Client: Which surface of the target does this nanobody cover?

Consultant: The target is a carboxymuconolactone decarboxylase family protein from Actinomycetes. The nanobody covers a loop near its N-terminus, parts of two helices and the C-terminal tail. All structures and outcomes here are computed predictions, untested by experiment.

Client: The target sequence is: MSDERRKRGMETMGRVYAWGTVPDLPGDYFDITASHLFGDIWNREGLSVRDRRLLLFGAIAALGEASVLPVQIDAALANDELSADQLREIAIFLTHYIGWPRGAAFNNLVEARISSHKGSGTQQEFPGPKS

The starting nanobody is: QVQLQESGGGLVQAGGSLRLSCAASGRTDILGSMGWFRQAPGKEREFVTAIQLIVGFTNYADSVKGRFTISRDNAKNTAYLQMNSLKPEDTAVYYCAGRSSFNLNFDKRGLYWGQGTQVTVSS

Predicted complex (target, then binder):
Amino acid sequence: MSDERRKRGMETMGRVYAWGTVPDLPGDYFDITASHLFGDIWNREGLSVRDRRLLLFGAIAALGEASVLPVQIDAALANDELSADQLREIAIFLTHYIGWPRGAAFNNLVEARISSHKGSGTQQEFPGPKS
Amino acid sequence: QVQLQESGGGLVQAGGSLRLSCAASGRTDILGSMGWFRQAPGKEREFVTAIQLIVGFTNYADSVKGRFTISRDNAKNTAYLQMNSLKPEDTAVYYCAGRSSFNLNFDKRGLYWGQGTQVTVSS
């Protein structure tokens, strides 16, 4: 795979997750993830990043793999793709297709990340001497 | 909401090693990343390293790359800083930091701080 496709993929990954700079990791798994998934698939025309994220919410929530959903929720808020109210609507809607146990788990994550996002405006003072 | 407590600091000879720990308590479910800063006497605080708590991406200051390693034990809500090949320049108070965001840019708001632990490296 070309260095250009891998570089584009790492830049796309940083935007999609709102992580900023993504570290350049070794190994075939990361190479395929960066170069193909993010370098090609996420950059295909026809669906926006927001559209693709909505598909991921449905897919991941339905599989019951809730541990990665907080990353997607945070990215949607940080990139202004979805409002807190829209995320709540998504939780309500998905519950009626994926069932209440998985829907409730998704809703709990949505509310936790909304709360965390609001709290990002609060900050403890650095305890060390001011230089 | 979140409390951070460092341990493991101390005095060590140049070339030696220390391992720092930072235990998180309280609302640990809101933490997305943890890291370390240090401050030497008369200097501004300096970013050392950070780790993202979901997929484990790390970032290191150039001055510590290859010598320091950050890790986390999710079950214990604890981050570790393994410091090898220590130099007198590494002498500082080391502060654990936490953020609600998974982003490793610790220049943003929303930081939680530990109280600091002294690391002294003698020549």

Numbering runs sequentially along each chain, without an antibody scheme. What do I54D in CDR2 and F102W in CDR3 do?

Consultant: This candidate scores far below the parent sequence, meaning the best design so far. In the parent, I54 touches target V71, while F102 nestles among target W19, P70, V71, D74 and R113. Charge beside valine or an oversized ring may be responsible, but the candidate has no reliable pose to inspect.

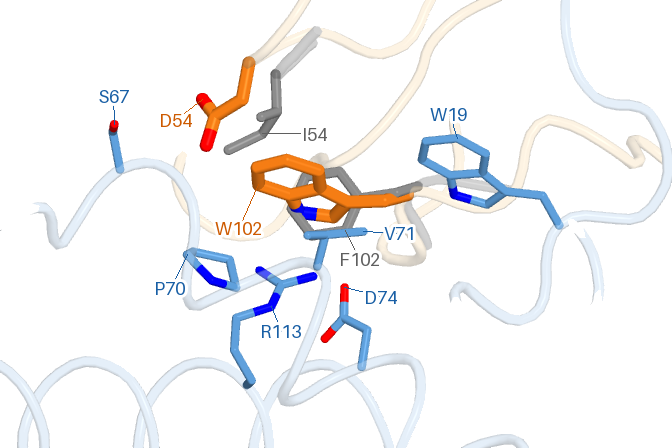
I54D and F102W near target W19, V71 and R113, with old side chains gray, new ones orange and target residues blue. The close-ups each come from a single predicted structure, whose polar contacts are dashed; the text goes by what most predictions agree on, which may be fewer bonds.

Client: And I54K with T58V, both in CDR2?

Consultant: Predicted affinity falls sharply, and the binder's placement becomes uncertain. T58 has no stable contact to lose, so I suspect lysine's charge suits target V71 poorly.

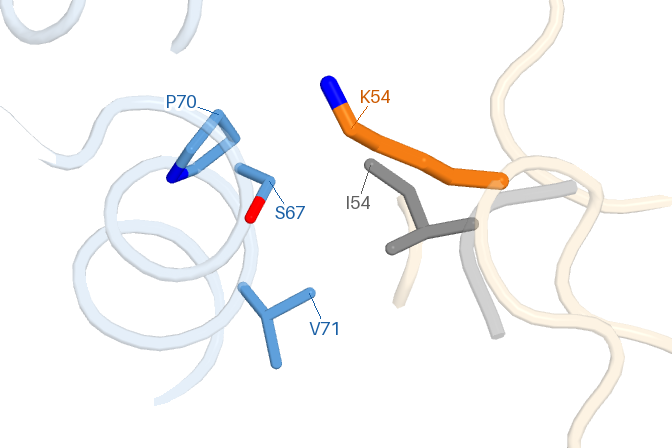
I54K beside target S67, P70 and V71.

Client: What about D29I in CDR1 with N103K in CDR3?

Consultant: It scores about level with the parent sequence, which stays. Either residue at 29 only grazes target R113. N103 brushes target A18, W19 and G20; the longer lysine rests against W19, without evident net benefit.

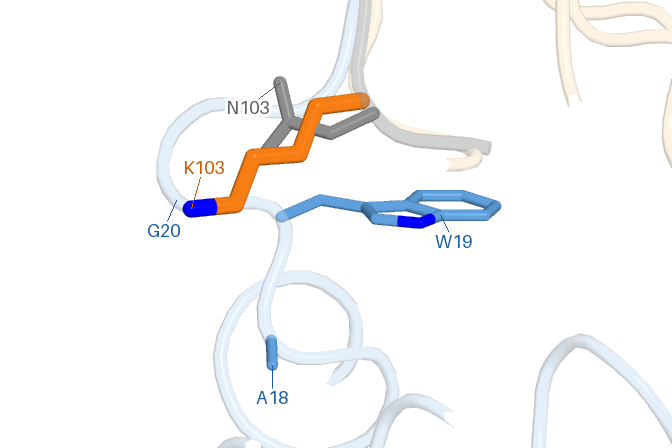
N103K beside target A18, W19 and G20.

Client: How do F102L and L111M in CDR3 fare?

Consultant: They score below the parent sequence, with no dependable pose. Leucine may fill the phenylalanine's site less completely. L111 hydrogen-bonds to target Q124 backbone to backbone, which says little about methionine's effect.

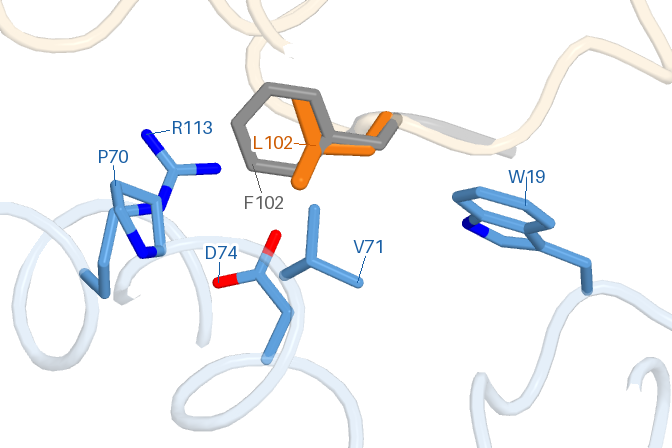
F102L among target W19, P70, V71, D74 and R113.

Client: And F102Y with L111W?

Consultant: Predicted affinity falls steeply. Tyrosine's hydroxyl may be hard to bury near target W19 and V71, or tryptophan may disturb the backbone pairing with Q124. The new contacts are too uncertain to tell.

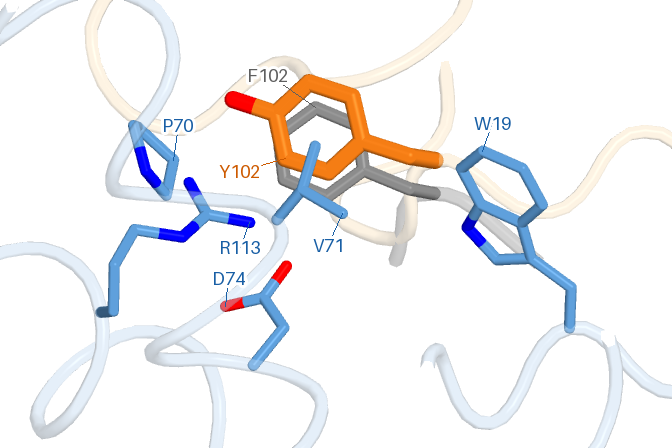
F102Y with target W19, V71 and D74.

Client: What happens with I54Y and F102I?

Consultant: The candidate lands far below the parent sequence and cannot be placed reliably. Both positions originally touch target V71, so adding a ring at one and removing it at the other plausibly spoils the fit.

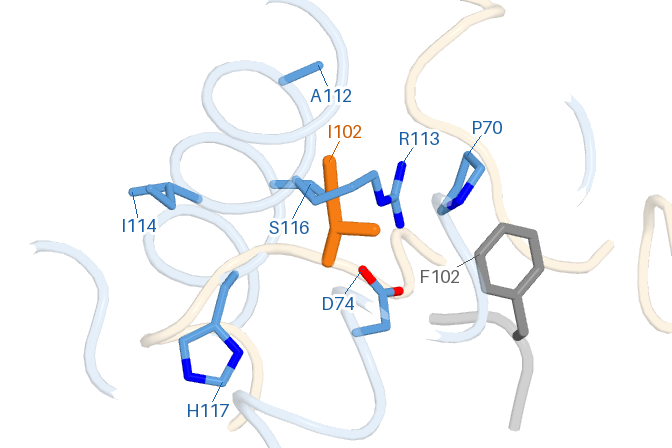
F102I laid onto the parent's pose, near target P70, D74 and R113.

Client: What about D29R with Y112G in CDR3?

Consultant: There is a large fall in predicted affinity, and no clear pose. Glycine removes the ring lying against target Q124, while arginine at 29 might repel target R113.

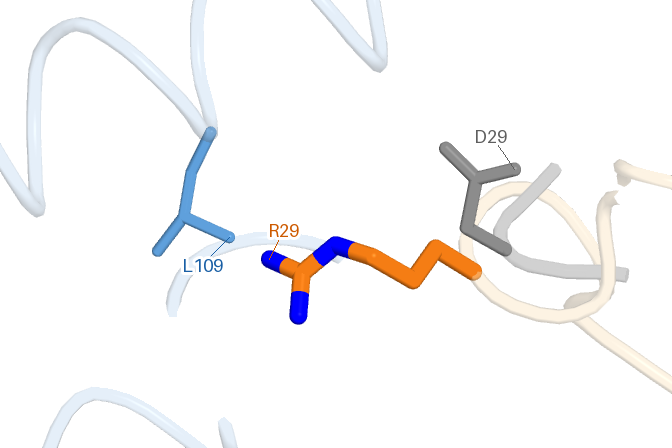
D29R with target L109.

Client: And N103Y with Y112T?

Consultant: That scores far below the parent sequence. Threonine probably cannot cover target Q124 as tyrosine does, and a ring at 103 could crowd the target loop that asparagine only skims. Without a trustworthy pose, both remain guesses.

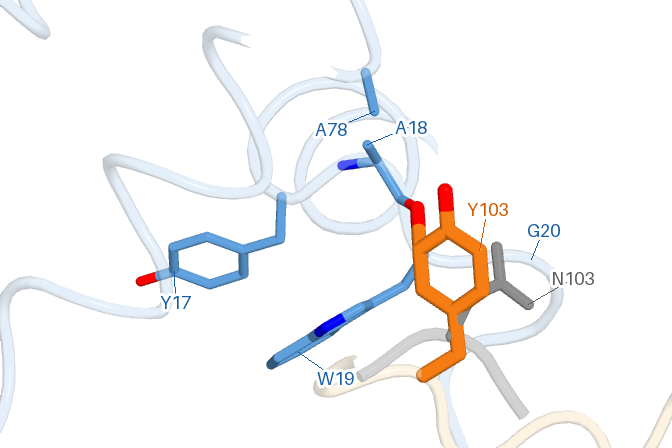
N103Y near target Y17, A18, W19 and G20.

Client: How about Q52Y in CDR2 with N103I?

Consultant: Predicted affinity falls a long way, leaving the binding arrangement unresolved. Q52 leans on target W19 and N103 lies beside it, so bulkier, less polar replacements may fit badly there.

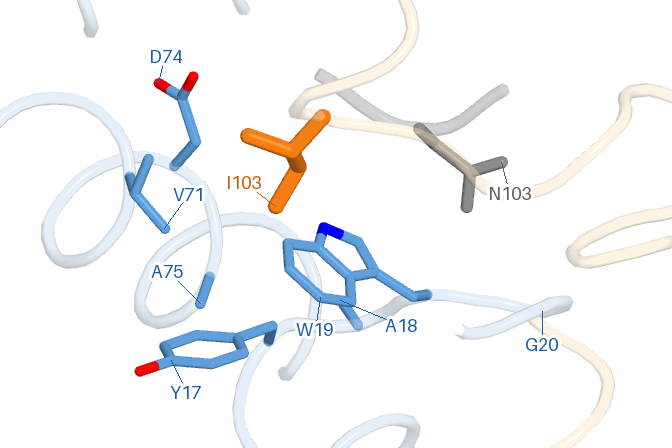
N103I near target W19, G20 and D74.

Client: What do S100D and G110Y in CDR3 do?

Consultant: The pair scores below the parent sequence, with no settled pose. Both original residues hydrogen-bond through their backbones, S100 to target R113 and G110 to target S120 and T122. Tyrosine may disfavor a backbone shape that glycine allows, though aspartate could also contribute.

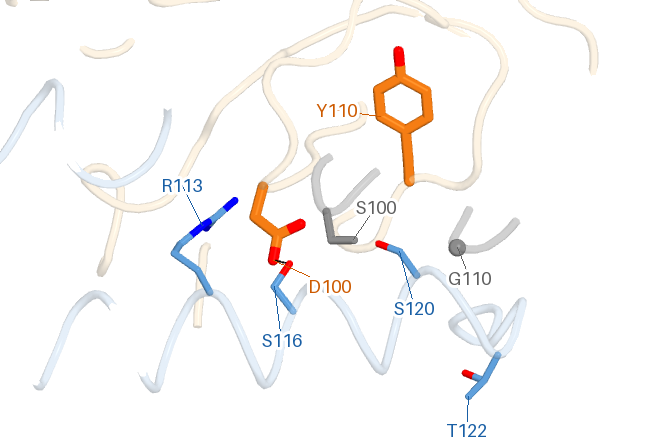
S100D and G110Y with target R113, S116, S120 and T122.

Client: And Q52L with F102W?

Consultant: This falls far below the parent sequence in predicted affinity. Both original side chains touch target W19, and reshaping them together may disrupt that packing. The new contacts cannot be assigned.

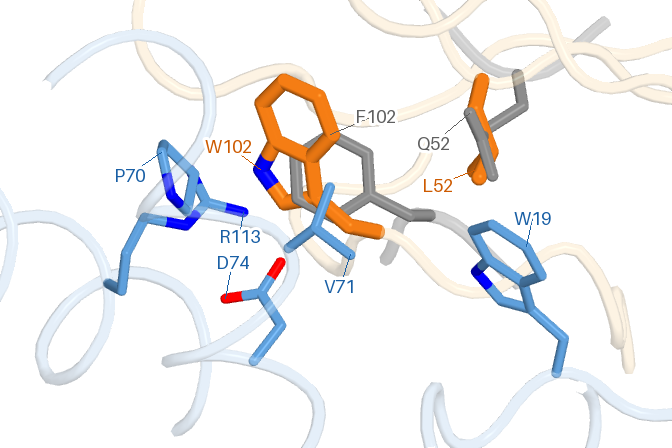
Q52L and F102W around target W19, P70 and V71.

Client: What about N103D with L111D?

Consultant: Predicted affinity rises, and this becomes the parent sequence. Where asparagine made only glancing contact, D103 sits against target W19 and hydrogen-bonds to the backbone of G20 and T21. Binder N105 also gains contact with G20, and D111 keeps the backbone bond to target Q124. Carboxylates accept hydrogen bonds well from backbone amides, which suggests a role for D103, although neither substitution is tested alone.

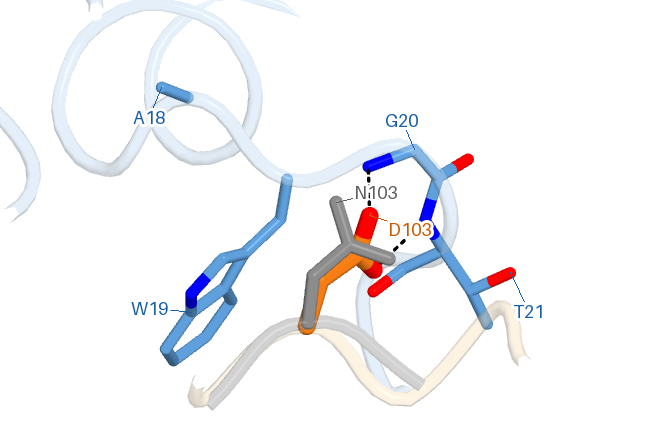
N103D beside target A18, W19, G20 and T21.

Client: From there, how do F57V in CDR2 and L104T in CDR3 fare?

Consultant: They score below the new parent sequence and are dropped. F57 spans target W19, P23 and L25, whereas valine reaches only P23. Threonine loses leucine's faint contact with target T21. Binder Q52 also loses W19, and D103 its bond to T21, so the ring may help hold this whole loop.

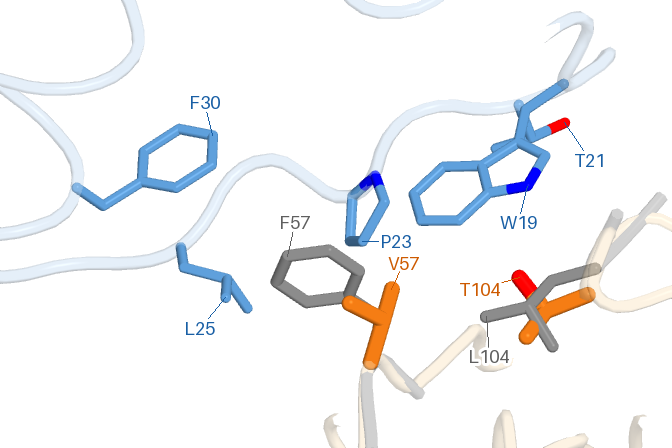
F57V and L104T with target W19, T21, P23 and L25.

Client: And I30F in CDR1 with S100N?

Consultant: This candidate scores above the parent sequence, and both substitutions carry forward. F30 extends the packing from target S116 to S115 as well. Its backbone keeps a bond to S116 and loses one to target R113, while binder D29 gains one to R113. N100 retains its own R113 bond, and where serine hydrogen-bonded to S116, it now lies against that residue and bonds to its backbone. The larger side chains seem to cover this helix more fully.

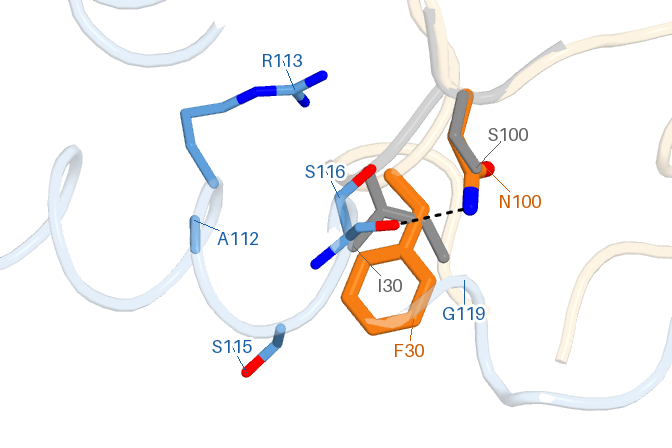
I30F and S100N along target R113, S115 and S116.

Client: What about V55W in CDR2 with F106P in CDR3?

Consultant: Predicted affinity rises, so both join the parent sequence. V55 has no lasting contact, but tryptophan reaches target Y17, W19, V68 and V71, a hydrophobic patch suited to its broad ring. Position 106 goes from no stable contact to grazing target T21. Binder R109 gains packing and a hydrogen bond with target Q123, while binder N59 and L104 lose contact with T21. Tryptophan looks the likelier cause, though proline may help by stiffening CDR3.

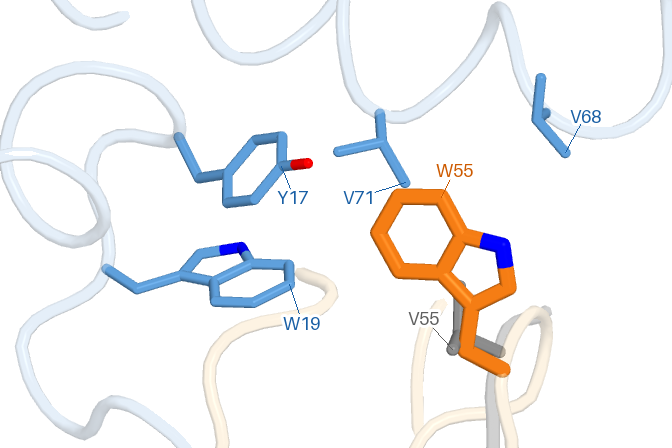
V55W among target Y17, W19, V68 and V71.

Client: Which design is best overall?

Consultant: The one carrying I30F, V55W, S100N, N103D, F106P and L111D. It scores far above the start, with moderate confidence in its predicted interface. Its sequence is: QVQLQESGGGLVQAGGSLRLSCAASGRTDFLGSMGWFRQAPGKEREFVTAIQLIWGFTNYADSVKGRFTISRDNAKNTAYLQMNSLKPEDTAVYYCAGRNSFDLNPDKRGDYWGQGTQVTVSS

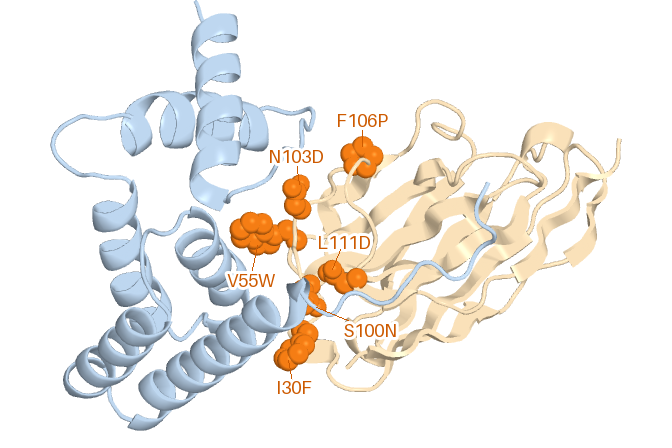
The final complex, with the target pale blue, the binder pale orange and side chains differing from the start as orange spheres.

Client: What does this target want from a binder?

Consultant: The predictions favor aromatic side chains around target W19 and its hydrophobic neighbors: binder W55, F57 and F102, supported by Q52 and nonpolar I54. They favor a small hydrogen-bond acceptor, D103, facing the backbone of target G20 and T21, and binder F30's ring and N100's amide against target S116.

Along the target's tail, framework residues Q39, R45, Y95 and W113 gather around target F126, though no candidate varies them. Binder D111's backbone and Y112's ring hold target Q124.

Because substitutions come in pairs, individual warnings are tentative. The predictions argue against charge at binder position 54, hydrophobic replacements at 52 or 103, smaller side chains at 57 or 112, bulk at 110, and exchanging F102, even for another aromatic residue.